A binding site that mixes exposed hydrocarbon with charged groups poses a double problem: a partner must cover the nonpolar surface while compensating any polar groups it takes away from water. The target here, an HPt domain-containing protein from unclassified Gammaproteobacteria, presents such a site, largely on helices, and the binder is a 112-residue nanobody. All structures and binding changes described here come from computation, with nothing measured in the laboratory.

Target sequence: MINLNYLKTIFGDDQKEINEFLNLFVNSAQKSVQEIEQATQNKNVRLLKFQLHKLKGSAGNSGFVKLADVCQQAEDHIEQQDWTLIARDCLEIKNYILRLENEVAKKSIACS

Starting nanobody: EVQLVESGGGLVQAGGSLRLSCVASGIDIEDNLMAWYRQPPGNERDWVATIFRRKTAYADSVKGRFTVSRDNAKNTLYLQMNSLEPEDTATYYCWDFLDQIWGQGTLVTVSS

Residues are numbered sequentially along each chain, not by an antibody scheme. At the start, the nanobody engages through all three of its binding loops. Leu33 in CDR1, Phe52 in CDR2 and Phe97 in CDR3 converge on target Phe21, while binder Arg53, Lys55 and Asp99 form salt bridges.

The first variant changes alanine 57 to phenylalanine in CDR2 and tryptophan 95 to threonine in CDR3, and is predicted to diminish binding greatly. Ala57 originally rests on target Ile10, and Trp95 on target Asn61. No reliable complex emerges, so crowding at one position cannot be distinguished from lost coverage at the other.

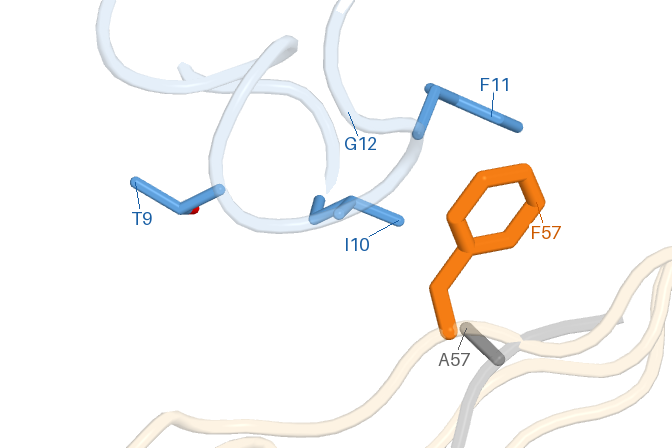
Alanine 57 to phenylalanine near target Ile10 and Phe11, with the old side chain gray, the new one orange and target residues blue. Only one of the repeated predictions is pictured each time, with dashes for its possible hydrogen bonds; a bond that most other predictions lack is treated as absent in the text.

Changing aspartate 99 to asparagine in CDR3 leaves computed binding about level. The neutral amide gives up the salt bridge to target Lys54 and only grazes it, suggesting that this ion pair contributes little net stability. The starting design is retained.

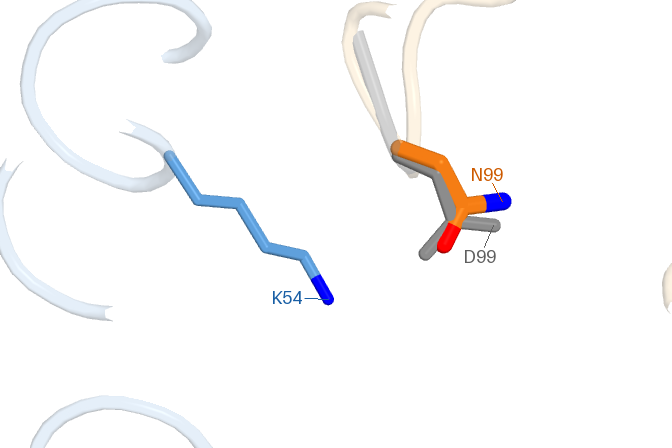
Aspartate 99 to asparagine beside target Lys54.

The replacement of arginine 53 to glutamate in CDR2 is expected to hurt. Arginine lies against target Glu20 and forms a salt bridge with it, whereas glutamate brings a negative charge close to that carboxylate. Repulsion is the likely cause, and Arg53 stays.

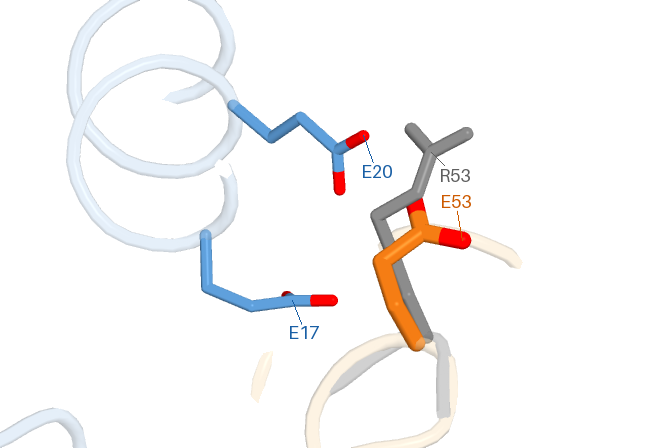
Arginine 53 to glutamate near target Glu17 and Glu20.

With arginine 53 to tyrosine and lysine 55 to asparagine, both in CDR2, computed binding goes down sharply. Neither neutral side chain can reproduce the original salt bridges, to target Glu20 and Asp14 respectively, and asparagine has less hydrocarbon to offer target Phe11. The modelled complex is too uncertain to show which loss matters.

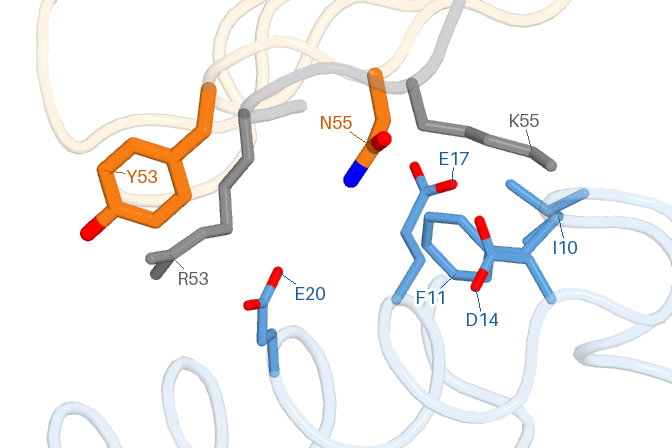
Arginine 53 to tyrosine and lysine 55 to asparagine near target Phe11, Asp14 and Glu20.

In the same loop, changing arginine 54 to threonine and lysine 55 to phenylalanine is predicted to boost binding. Phe55 forfeits the bridge to target Asp14 but lies against Phe11 and Glu17, and Thr54 brushes Glu17 where arginine had no consistent partner. Binder Leu33 and Arg53 gain contact with target Phe11 and Glu17 respectively, while binder Ala57 leaves Ile10. Nonpolar packing plausibly outweighs the lost ion pair, although the replacements cannot be credited separately. This variant becomes the best design so far.

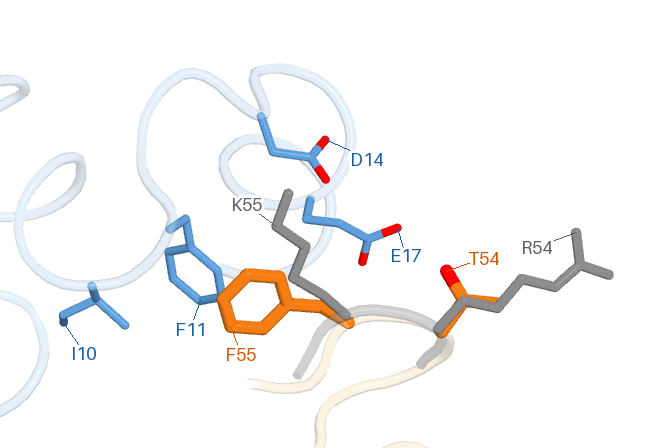
Arginine 54 to threonine and lysine 55 to phenylalanine near target Phe11, Asp14 and Glu17.

On this background, asparagine 32 to proline in CDR1 with tryptophan 95 to leucine is expected to hurt badly. Proline loses a faint contact with target Leu24, and leucine scarcely reaches the Asn61 that tryptophan covered. The interface also shifts: binder Trp47 and Thr50 gain contacts along target Thr9 to Phe11, while binder Phe52 leaves Phe11 and Arg53 loses its packing against the target glutamates. Either backbone restriction or the missing indole could be responsible.

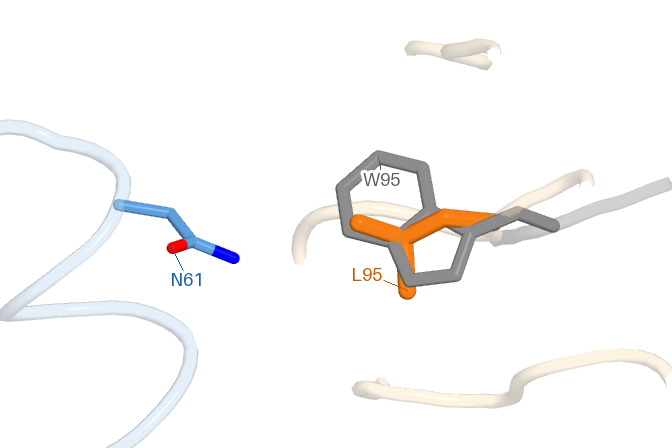
Tryptophan 95 to leucine beside target Asn61.

Combining asparagine 32 to arginine with phenylalanine 97 to tryptophan sends computed binding far down. Asn32 only skims target Leu24, but Phe97 nestles among target Phe21, Leu24, Ser58 and Asn61. A larger ring may not fit there, although no dependable complex is obtained and arginine may share the blame.

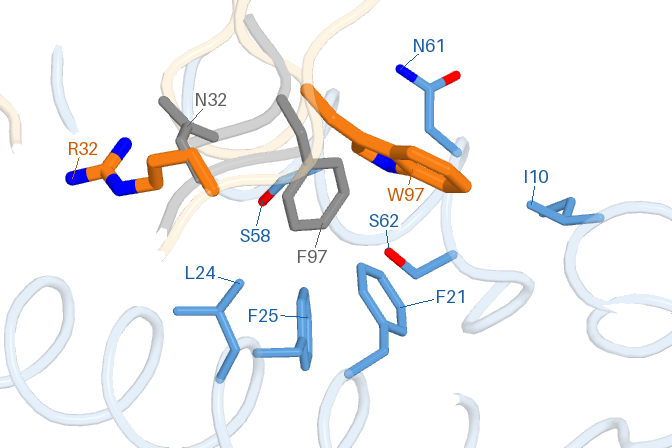
Asparagine 32 to arginine and phenylalanine 97 to tryptophan near target Phe21, Leu24 and Asn61.

A CDR3 variant, phenylalanine 97 to leucine with leucine 98 to tryptophan, is predicted to diminish binding severely. It removes the ring that meets target Phe21 and adds bulk where Leu98 meets target Leu24. The nanobody can no longer be placed reliably, so the new contacts are unknown.

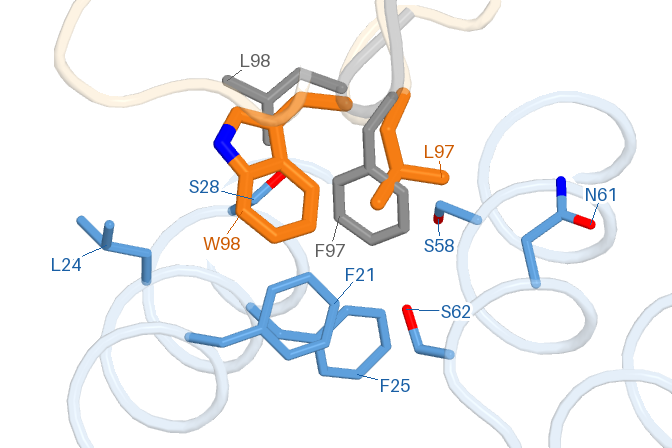
Phenylalanine 97 to leucine and leucine 98 to tryptophan near target Phe21, Leu24 and Phe25.

Phenylalanine 97 to isoleucine with leucine 98 to phenylalanine is expected to hurt greatly. The original packing around target Phe21 and Leu24 gives way to an uncertain arrangement. Since the pair remains about as hydrophobic as before, shape and ring position seem to matter.

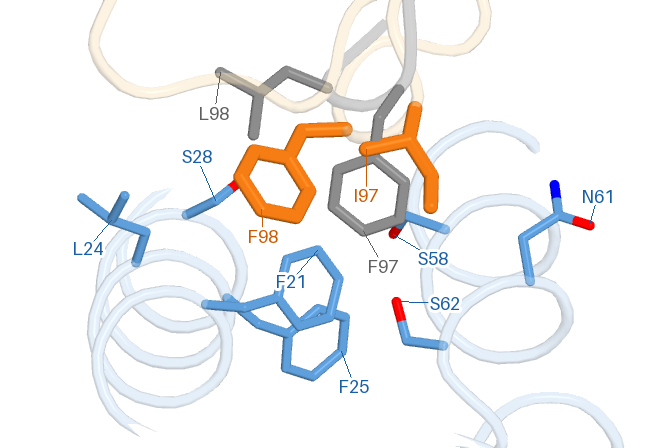
Phenylalanine 97 to isoleucine and leucine 98 to phenylalanine near target Phe21, Leu24 and Phe25.

When threonine 54 to proline accompanies phenylalanine 97 to asparagine, computed binding goes down steeply. Thr54 had only a glancing contact with target Glu17, so a small polar amide facing target Phe21 and Leu24 is the more obvious suspect. Proline could also distort CDR2, and there is no trustworthy structure to settle the question.

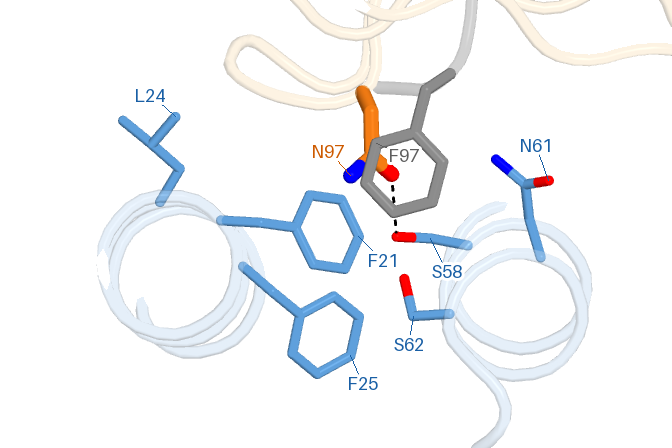
Phenylalanine 97 to asparagine near target Phe21, Leu24 and Asn61.

Changing phenylalanine 55 to isoleucine leaves predicted binding essentially unchanged. Isoleucine keeps the contacts with target Phe11 and Glu17 and adds Ile10, which binder Thr50 and Ala57 now also touch. This position apparently accepts nonpolar bulk without requiring a ring. With no clear gain, Phe55 is kept.

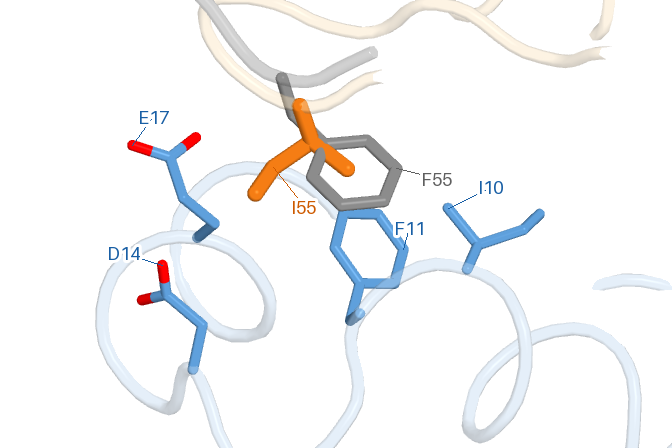
Phenylalanine 55 to isoleucine near target Ile10, Phe11 and Glu17.

The replacement of leucine 33 to isoleucine in CDR1 is predicted to diminish binding drastically. Leucine lies against target Phe11 and Phe21, whereas its isomer yields no credible complex. Branching next to the backbone may prevent the side chain from fitting against these rings.

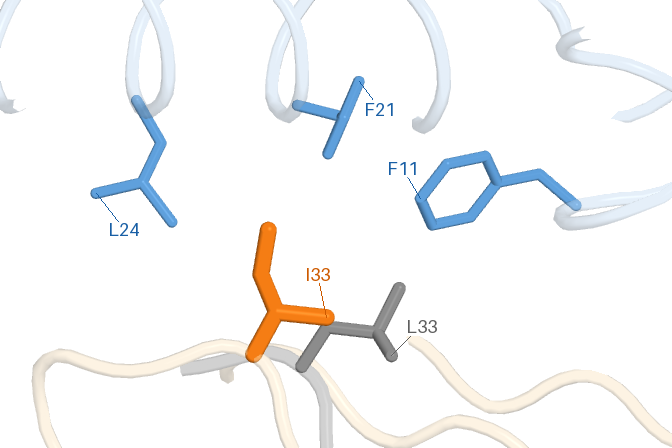
Leucine 33 to isoleucine near target Phe11, Phe21 and Leu24.

With phenylalanine 97 to methionine and leucine 98 to methionine, computed binding goes down. Met97 retains target Phe21, Ser58 and Asn61 but loses Leu24, while Met98 spreads from Leu24 onto Phe21 and Phe25. Elsewhere, gains such as a hydrogen bond from binder Thr54 to target Glu17 accompany losses such as the contact of binder Leu33 with target Phe11. Flexible chains seem able to occupy this surface without matching the original pair.

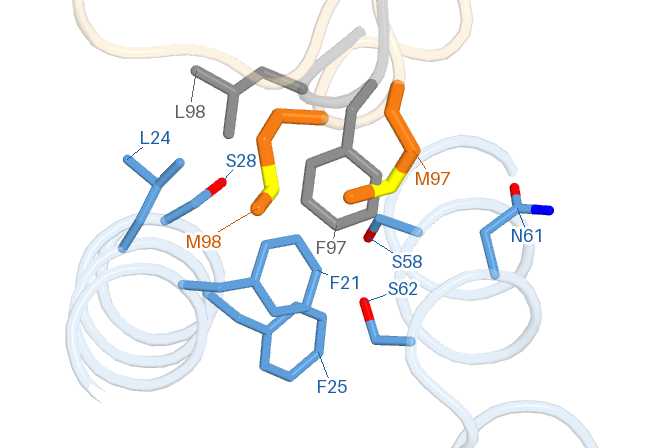
Phenylalanine 97 to methionine and leucine 98 to methionine near target Phe21, Leu24 and Phe25.

Changing phenylalanine 52 to histidine and leucine 98 to tryptophan is expected to hurt severely. Phe52 spans target Phe11, Glu20, Phe21 and Leu24, a largely nonpolar surface that may suit imidazole poorly. Tryptophan could also crowd target Leu24, and the resulting complex is too doubtful to separate these effects.

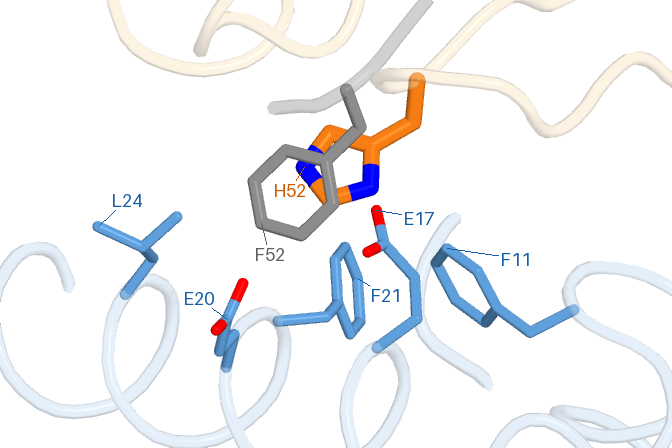
Phenylalanine 52 to histidine near target Phe11, Glu20, Phe21 and Leu24.

Threonine 50 to leucine, in CDR2, is predicted to boost binding. Threonine has no persistent target contact in the best design so far, and leucine only just reaches target Ile10. A more nonpolar neighbour may suit that residue, but so light a touch does not fully explain the gain. Leu50 is carried forward with Thr54 and Phe55.

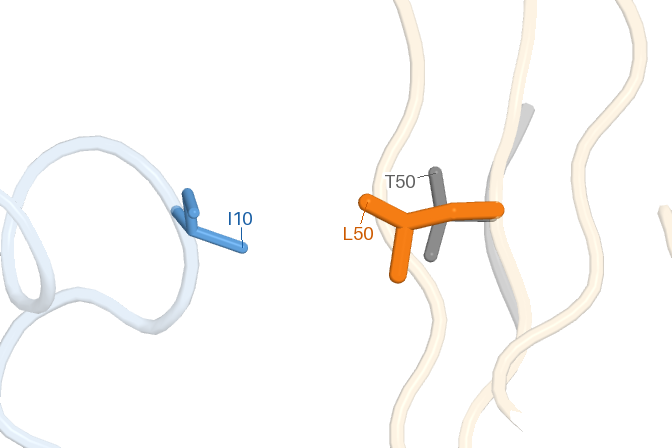
Threonine 50 to leucine beside target Ile10.

For phenylalanine 97 to leucine with glutamine 100 to aspartate, both in CDR3, computed binding goes far down. Leu97 keeps target Phe21 and Asn61 but loses Leu24, Phe25 and Ser58. Asp100 still touches target Gly57 and hydrogen bonds to Asn61, yet loses Lys54 and Ser58. Both smaller side chains cover less of the site, and new contacts from binder Leu98 and Asp99 apparently cannot compensate.

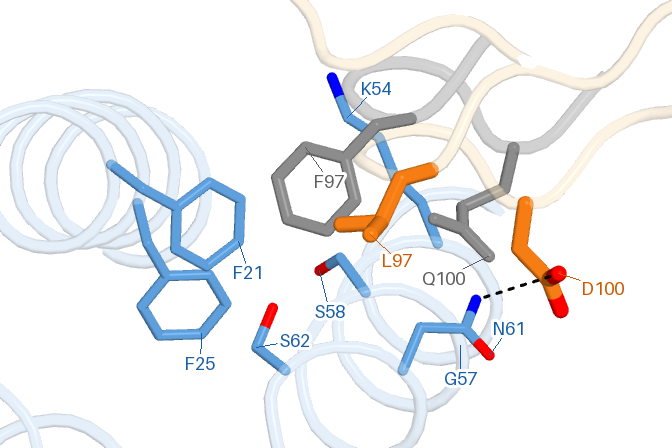
Phenylalanine 97 to leucine and glutamine 100 to aspartate near target Phe21, Lys54, Ser58 and Asn61.

Leucine 33 to methionine together with aspartate 99 to glutamate is expected to help. Their partners stay the same: Met33 rests on target Phe21, and Glu99 forms the salt bridge to target Lys54. Longer, more flexible side chains may reach these partners with less strain, though the contacts do not reveal which replacement is responsible. Both are kept.

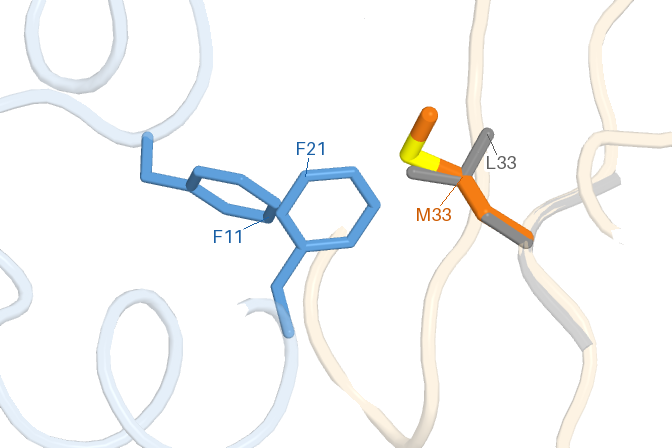
Leucine 33 to methionine near target Phe11 and Phe21.

The best design overall carries Met33, Leu50, Thr54, Phe55 and Glu99. Its interface is modelled with confidence, and its predicted binding is far better than that of the starting nanobody.

Final sequence: EVQLVESGGGLVQAGGSLRLSCVASGIDIEDNMMAWYRQPPGNERDWVALIFRTFTAYADSVKGRFTVSRDNAKNTLYLQMNSLEPEDTATYYCWDFLEQIWGQGTLVTVSS

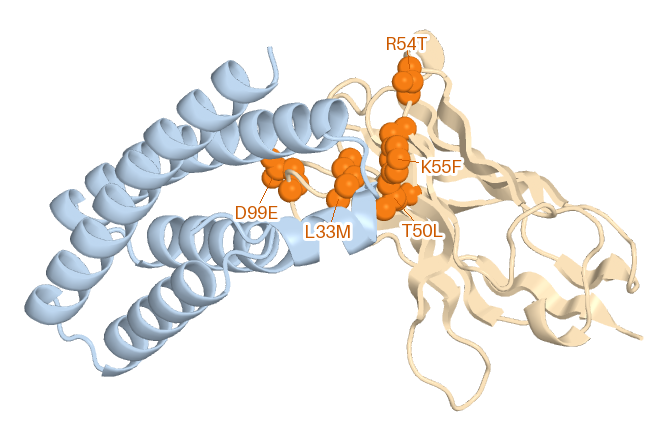
The whole final complex, with the target pale blue, the binder pale orange and side chains that differ from the start as orange spheres.

For this target, the predictions favor a closely fitted hydrophobic centre around target Phe21 and Leu24, supplied by binder Phe52, Phe97 and Leu98, with methionine or leucine at position 33. Binder Trp95 and Gln100 complete the contact around target Asn61. Toward target Ile10 and Phe11, they favor leucine at binder position 50 and either phenylalanine or isoleucine at 55. Among the charges, binder Arg53 is worth keeping opposite target Glu17 and Glu20, despite nearby Lys16, whereas binder position 99 accommodates an acid or a neutral amide.

The predictions disfavor an acid at binder position 53 and branching next to the backbone at 33. Every variant that replaces Phe97 also fares worse, as do those replacing Phe52, Trp95, Leu98 or Gln100, although these replacements always come in pairs, so their individual costs remain uncertain.